A phenylalanine sits next to a proline on a loop of the target, a polyketide cyclase/dehydrase/lipid transport protein from Micromonosporaceae. This loop and a nearby nonpolar helical surface form the site for a helical minibinder of 75 residues. All structures and binding effects described here are computed; none has been measured.

Target sequence: MHSEFASYHEHNVTYCLERITAPTAGWKTLVAQASAVTDASPQQVWRVWSDLSGWPGWSPLHTATAWAGTPGFAVGARFDQTLALGFPVGTKTEQATLAELEPGSRAAWAGDSGGVRSCHSWQFTPTASGGTHISNVEALTGTAVGLVRPLVARRWNSMFQGAVDGLVRTATA

Starting binder: SEEERSVKSVIILLLKALKRYDDDDDREELKDLIKRILRKYGDAAREGVAEFIRYALDDDDDDVLDIIIEILRSA

In silico complex, binder last:
Amino acid sequence: MHSEFASYHEHNVTYCLERITAPTAGWKTLVAQASAVTDASPQQVWRVWSDLSGWPGWSPLHTATAWAGTPGFAVGARFDQTLALGFPVGTKTEQATLAELEPGSRAAWAGDSGGVRSCHSWQFTPTASGGTHISNVEALTGTAVGLVRPLVARRWNSMFQGAVDGLVRTATA
Amino acid sequence: SEEERSVKSVIILLLKALKRYDDDDDREELKDLIKRILRKYGDAAREGVAEFIRYALDDDDDDVLDIIIEILRSA
């Protein structure tokens, strides 16, 4: 990770932890996270990211996506994601409602359901050479999260890095 | 309580995973975690097992008994 972008990534992590009001070191909390730097411009990255139907083509987490209402990224927009979460969870479909959006810059959604609070936040920061730093974070907290964390944490981090890497490949292709 | 509902949900998830995954190492990890939760959470975890049995009876799933026996023998 480039040291000059470490603070942007750390800010993204802190944003999600504050949003779910979780202790940063609690046993019930899992943070899945990834980052990368690419020569692709923020506009090139955003064009790929903001096409929801394209997510299964580059994100190893996604097998399907669909708008659950009016199509298009806007605050309040709803979409379904079918996630391949791996052992032991398997496949889950979850609905997200977009809570924050700055086109080309960030998108975030949060949930509070079934005793689990969650925040997922993407941030895109321009580099001095015209490229992009990408930060992808999901923080989850709750008893169920803490109980399964030993089985899932490493795999979910790898899958989050796979999503960032897939986005980079697609934006630079 | 939220904790009890969460424990129940996780037990059900792990028991369903025992039906779905047949790799020996995966199955041992599942059994170990299920047993730890049963030891720590007692009644809430047992309610999860009971609910798993009810779902399996509705589906006429013959291997549910084998899964439960496997867990009880290991506990």

The binder's helix 1 runs from the target's T143 and A144 to its P88, while helix 2 lies against the target's F87, L147 and L151. Mutations are always in the binder, and each mutant is built on and compared with the best design so far, the incumbent.

## Mutant 1: Positions 7, 10 and 41

V7->I and V10->I enlarge helix 1, and Y41->V trims helix 2. V10 rests on the target's A144, L147 and V148; V7 grazes its T143 and L147, and Y41 its W27 and L147. Predicted affinity is far lower, and no reliable pose emerges. Isoleucine may crowd the space around V10, though the other mutations could be responsible.

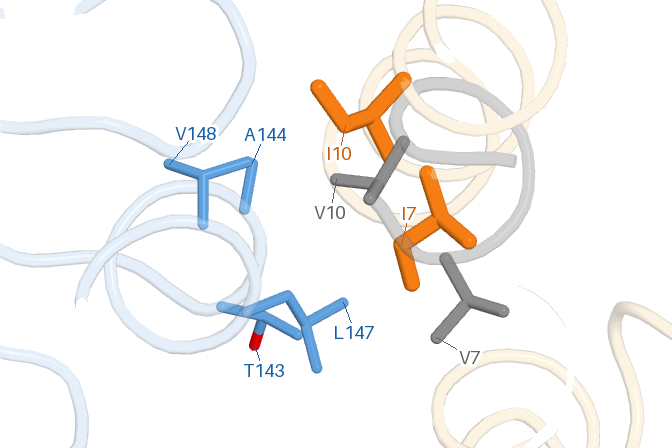
V10->I and V7->I near the target's T143, A144, L147 and V148, with old side chains gray, new ones orange and target residues blue. These views use one predicted model apiece and draw its polar contacts as dashes; some don't hold up in repeat predictions, and the text doesn't count them.

## Mutant 2: Along helix 2

E29->I and L33->P replace residues lying against the target's L151, while Y41->M alters a marginal contact. The calculation strongly disfavors the set and cannot place the binder with confidence. Proline is the natural suspect, since it lacks the backbone NH that a helix needs for hydrogen bonding.

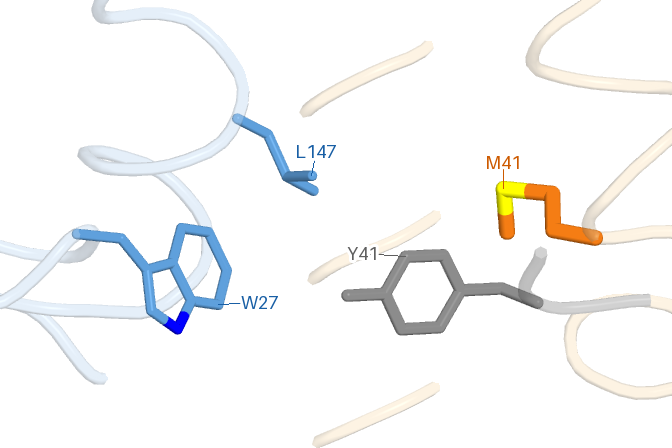
Y41->M, overlaid on the earlier pose, beside the target's W27 and L147.

## Mutant 3: Positions 14, 26 and 30

L14->F changes a contact with the target's P88, and D26->E and L30->E change contacts with its F87. The predicted effect is strongly negative, leaving the binding mode uncertain. Burying a carboxylate at position 30 against an aromatic ring would probably be costly, and phenylalanine may be too bulky at 14.

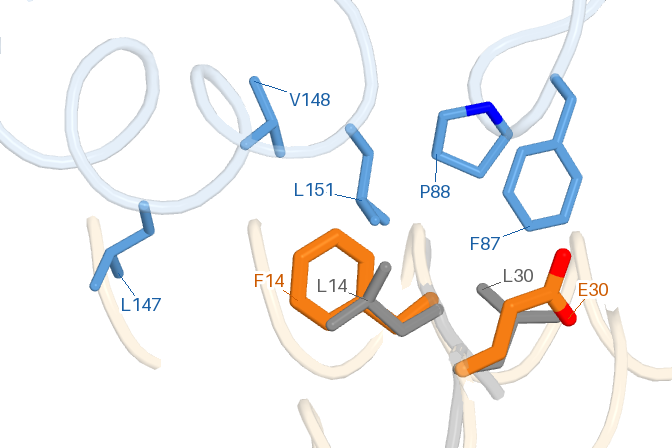
L14->F and L30->E, overlaid on the earlier pose, with the target's F87, P88, L147, V148 and L151.

## Mutant 4: Positions 13, 21 and 33

This mutant combines L13->F, Y21->W and L33->A. L13 touches the target's P88 and V89, the loop residue Y21 its F87 and P88, and L33 its L151. Predicted affinity is about the same, so the incumbent stays.

F13 and A33 keep the old partners. W21 also reaches the target's G86 and G90 and hydrogen-bonds to its P88 backbone. The binder's E29 gains contact with F87, but L14 loses P88. Gains and losses may cancel.

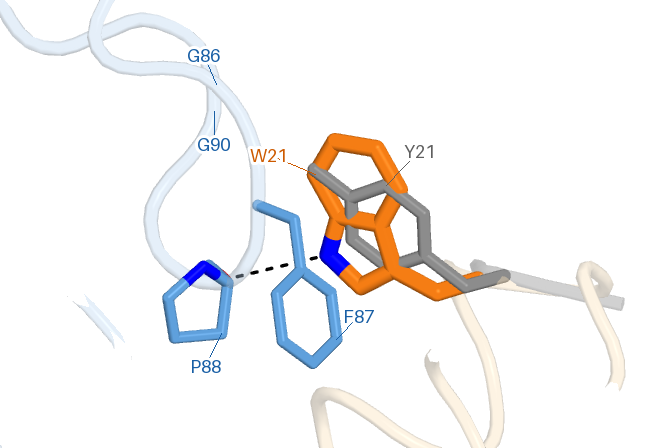
Y21->W beside the target's G86, F87, P88 and G90.

## Mutant 5: Both ends of helix 1

E2->Y, R20->L and Y21->K come together. E2 touches the target's G115, R20 skims its P88, V89 and G90, and Y21 covers its F87 and P88. The combination is predicted to weaken binding greatly, with no dependable pose. Flexible, charged lysine is plausibly a poor substitute for a flat ring, although its effect is not isolated.

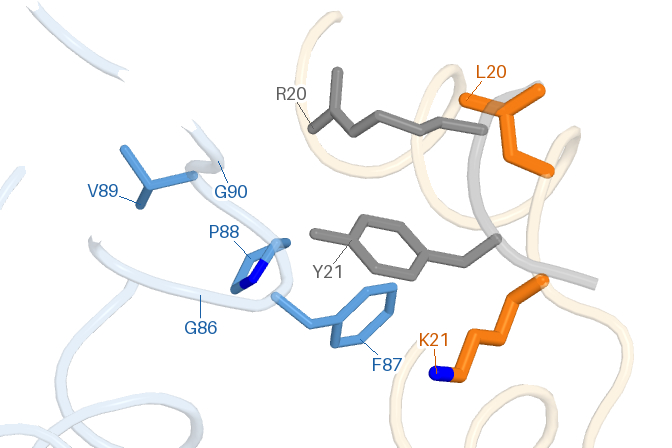
Y21->K and R20->L near the target's G86 through G90.

## Mutant 6: Outside the interface

D23->P in a loop, R36->A in helix 2 and D66->E in helix 4 replace residues with no persistent target contact. Predicted affinity is much lower. The new residues also stay clear of the target, while the binder's A17 gains the target's F87 and S6 loses its A144. These small shifts do not explain the result.

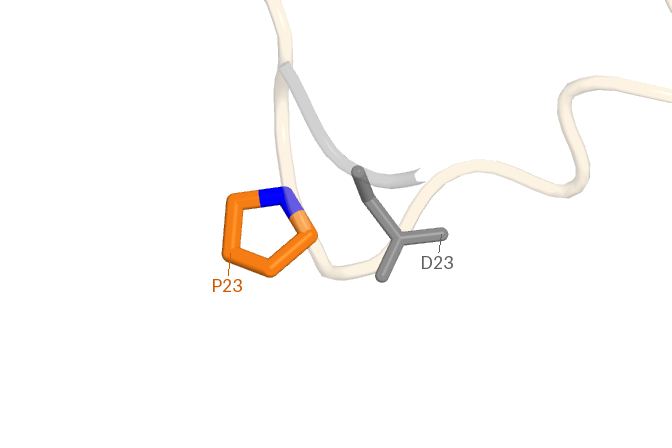
D23->P, with no target residue near enough to be drawn.

## Mutant 7: Position 26

D26->Y replaces a helix 2 aspartate lying against the target's F87. The calculation favors this mutant, which becomes the incumbent.

Y26 keeps that contact, the binder's E29 now meets F87 too, and Y21 gains a hydrogen bond to the F87 backbone. Since the mutation is made alone, it earns the credit. Tyrosine probably offers the phenyl ring a better packing surface than a small, strongly hydrated carboxylate does.

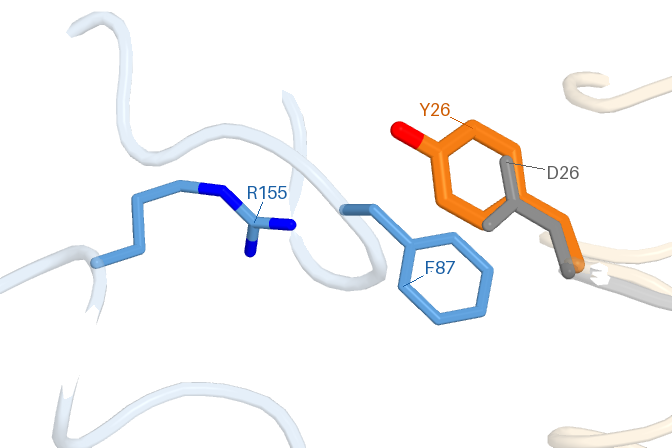
D26->Y with the target's F87 and R155.

## Mutant 8: Position 29

E29->K reverses the charge of a residue touching the target's F87 and L151. Predicted binding is essentially unchanged, and the mutation is not kept. K29 retains both partners, though the binder's S6 loses the target's A144. The methylene groups common to glutamate and lysine may matter more here than the charge.

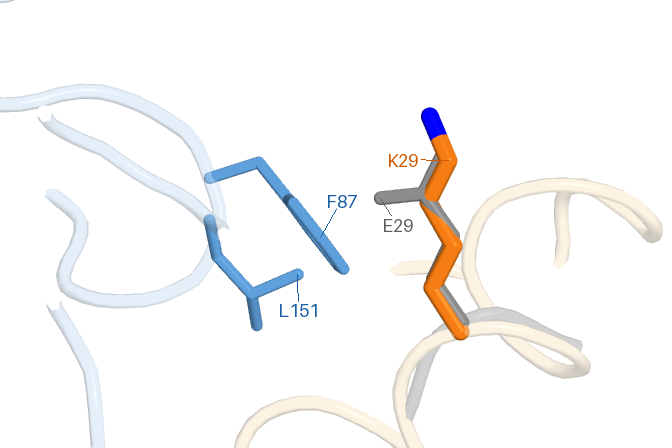
E29->K beside the target's F87 and L151.

## Mutant 9: Positions 6, 21 and 40

The mutations are S6->A, Y21->W and K40->R. S6 lies against the target's T143 and A144, Y21 packs on its F87 and P88 and hydrogen-bonds to the F87 backbone, and K40 has no lasting contact. Predicted affinity is higher, and all three join Y26 in the new incumbent.

A6 keeps serine's partners, and R40 stays off the target. W21 spreads over the target's G86, F87, P88 and G90, although tyrosine's hydrogen bond disappears, as does one from the binder's R20 to the P88 backbone. Glycines leave room for a broad indole, and alanine stabilizes helices, so either may help. Neither is tested alone, and W21 brought no net gain in mutant 4.

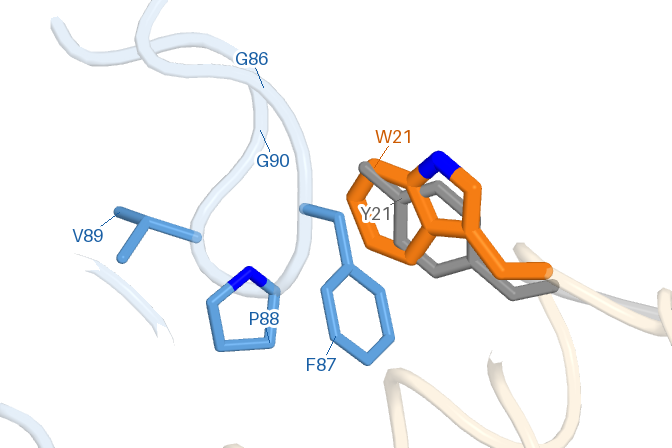
Y21->W against the target's G86 through G90.

## Mutant 10: Position 13

L13->F, this time alone, enlarges a residue resting on the target's P88. The predicted effect is negative, and leucine stays.

F13 reaches the target's V89 as well, and the binder's R20 and W21 gain hydrogen bonds to the backbones of V89 and P88, respectively. However, its L14 and A17 both lose P88. The ring may prop helix 1 away from the proline at a cost the new bonds do not repay. L14 lost the same contact in mutant 4, where other mutations may have compensated.

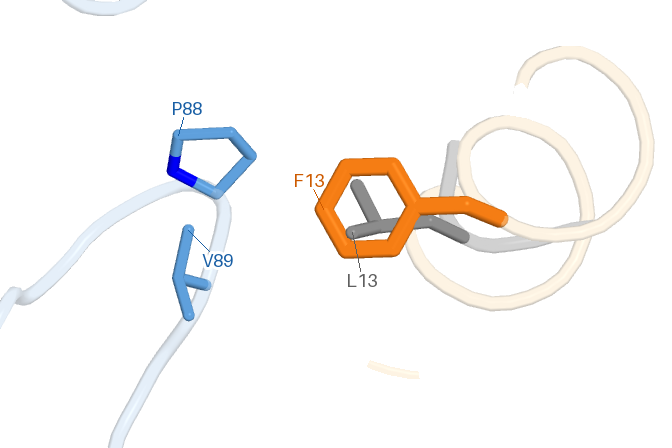
L13->F beside the target's P88 and V89.

## Mutant 11: Positions 10, 13 and 26

V10->N, L13->Q and Y26->L alter the contacts with the target's A144, L147 and V148, its P88, and its F87, respectively. This mutant is heavily disfavored by the calculation, and its placement is uncertain. Amides probably give up hydration without finding hydrogen-bond partners on these nonpolar surfaces; losing the tyrosine ring may add to the cost.

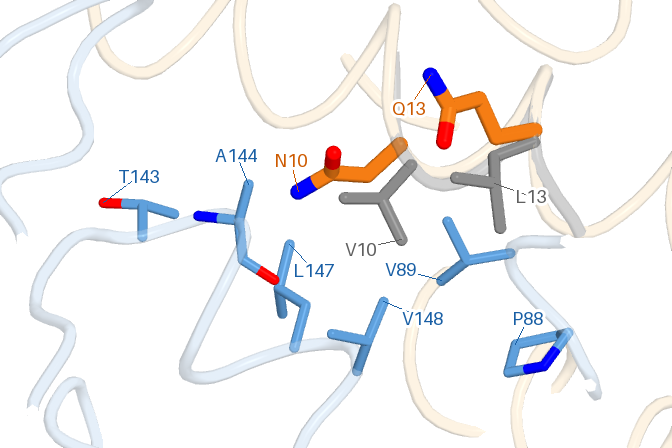
V10->N and L13->Q, overlaid on the earlier pose, with the target's P88, V89, T143, A144, L147 and V148.

## Mutant 12: Positions 2, 26 and 30

E2->D shortens a residue that only brushes the target's G115, while Y26->W and L30->M replace neighbors of its F87. Predicted affinity is far lower.

D2 makes no stable contact, and W26 and M30 still meet F87. The binder's E29, however, loses the target's F87 and L151, along with a salt bridge to its R155. The larger ring or longer methionine may displace E29, suggesting that hydrophobicity alone is not enough around F87.

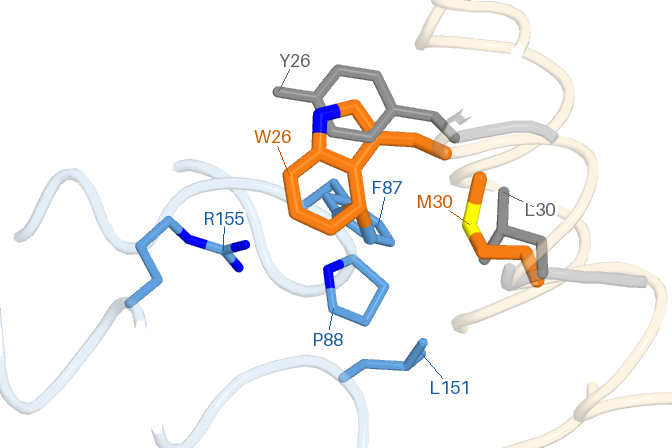
L30->M and Y26->W with the target's F87, P88, L151 and R155.

## Mutant 13: Positions 13, 29 and 30

L13->V shortens a contact with the target's P88, and L30->Y enlarges one with its F87. E29->S removes a side chain that touches the target's F87 and L151 and pairs with its R155. Together they are predicted to weaken binding sharply, and no convincing complex forms. Valine and serine may leave gaps, while tyrosine may overfill its space.

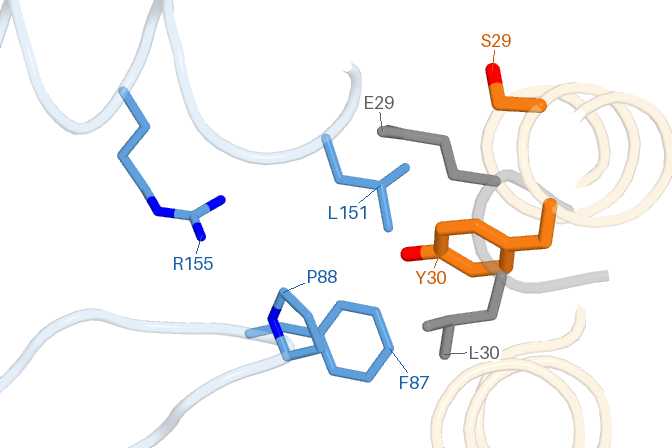
L30->Y and E29->S, overlaid on the earlier pose, with the target's F87, P88, L151 and R155.

## Mutant 14: Position 17

A17->D puts a carboxylate where a helix 1 methyl group meets the target's P88. The predicted effect is large and negative, with no trustworthy pose. This one substitution suffices, probably because aspartate is both larger and charged, and the proline ring offers it no hydrogen-bond donor.

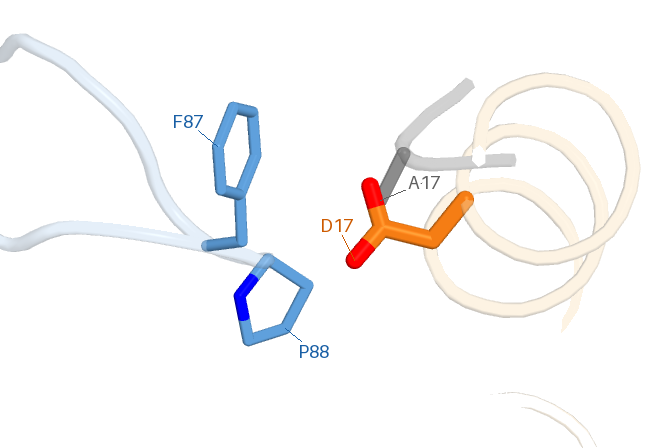
A17->D near the target's F87 and P88.

## Mutant 15: Positions 14, 20 and 30

L14->V and L30->N replace leucines against the target's P88 and F87, respectively, and R20->L changes a residue grazing its G90 and T91. Predicted affinity is again much lower, and the pose is unresolved. Shorter or more polar side chains likely loosen the packing around the target's loop, though the individual effects cannot be separated.

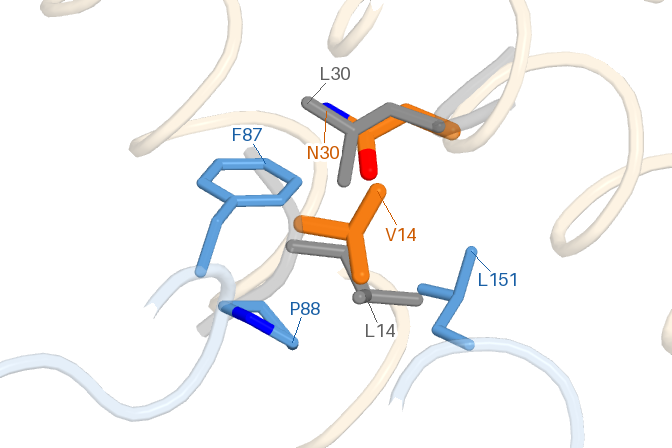
L30->N and L14->V, overlaid on the earlier pose, with the target's F87, P88 and L151.

## What the target wants

The best design is mutant 9, which carries S6->A, Y21->W, D26->Y and K40->R. It has a confidently modelled interface and higher predicted affinity than the starting binder.

Final binder: SEEERAVKSVIILLLKALKRWDDDDYREELKDLIKRILRRYGDAAREGVAEFIRYALDDDDDDVLDIIIEILRSA

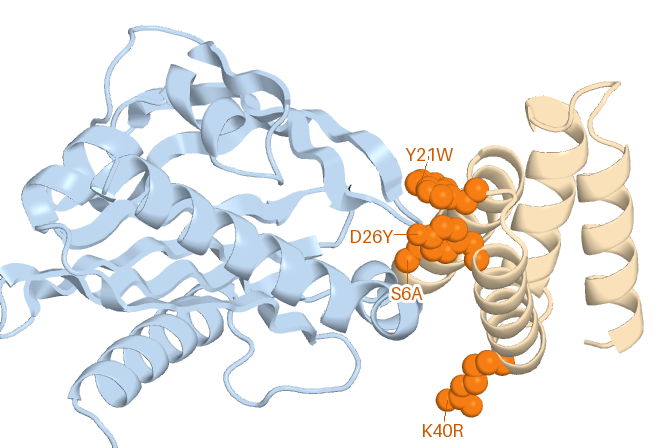
The final complex, with the target pale blue, the binder pale orange and side chains that differ from the start as orange spheres.

The predictions favor close, largely nonpolar packing around the target's F87 and P88. Against F87, they favor tyrosine over aspartate at binder position 26, supported by L30 and a long side chain at 29, either glutamate or lysine. Against P88, they favor leucine at 13 and 14 and a small, uncharged residue at 17, with a broad aromatic at 21 covering the loop. On the target's helical surface, the binder's A6 meets T143 and A144, V10 meets A144, L147 and V148, L33 meets L151, and I37 and Y41 meet L147.

The clearest things to avoid, according to the calculation, are aspartate at 17 and phenylalanine at 13, each tested alone. Combined mutations argue more tentatively against polar residues at 10, 13 and 30, extra bulk at 10, 14 and 30, tryptophan at 26, lysine at 21 and proline within helix 2.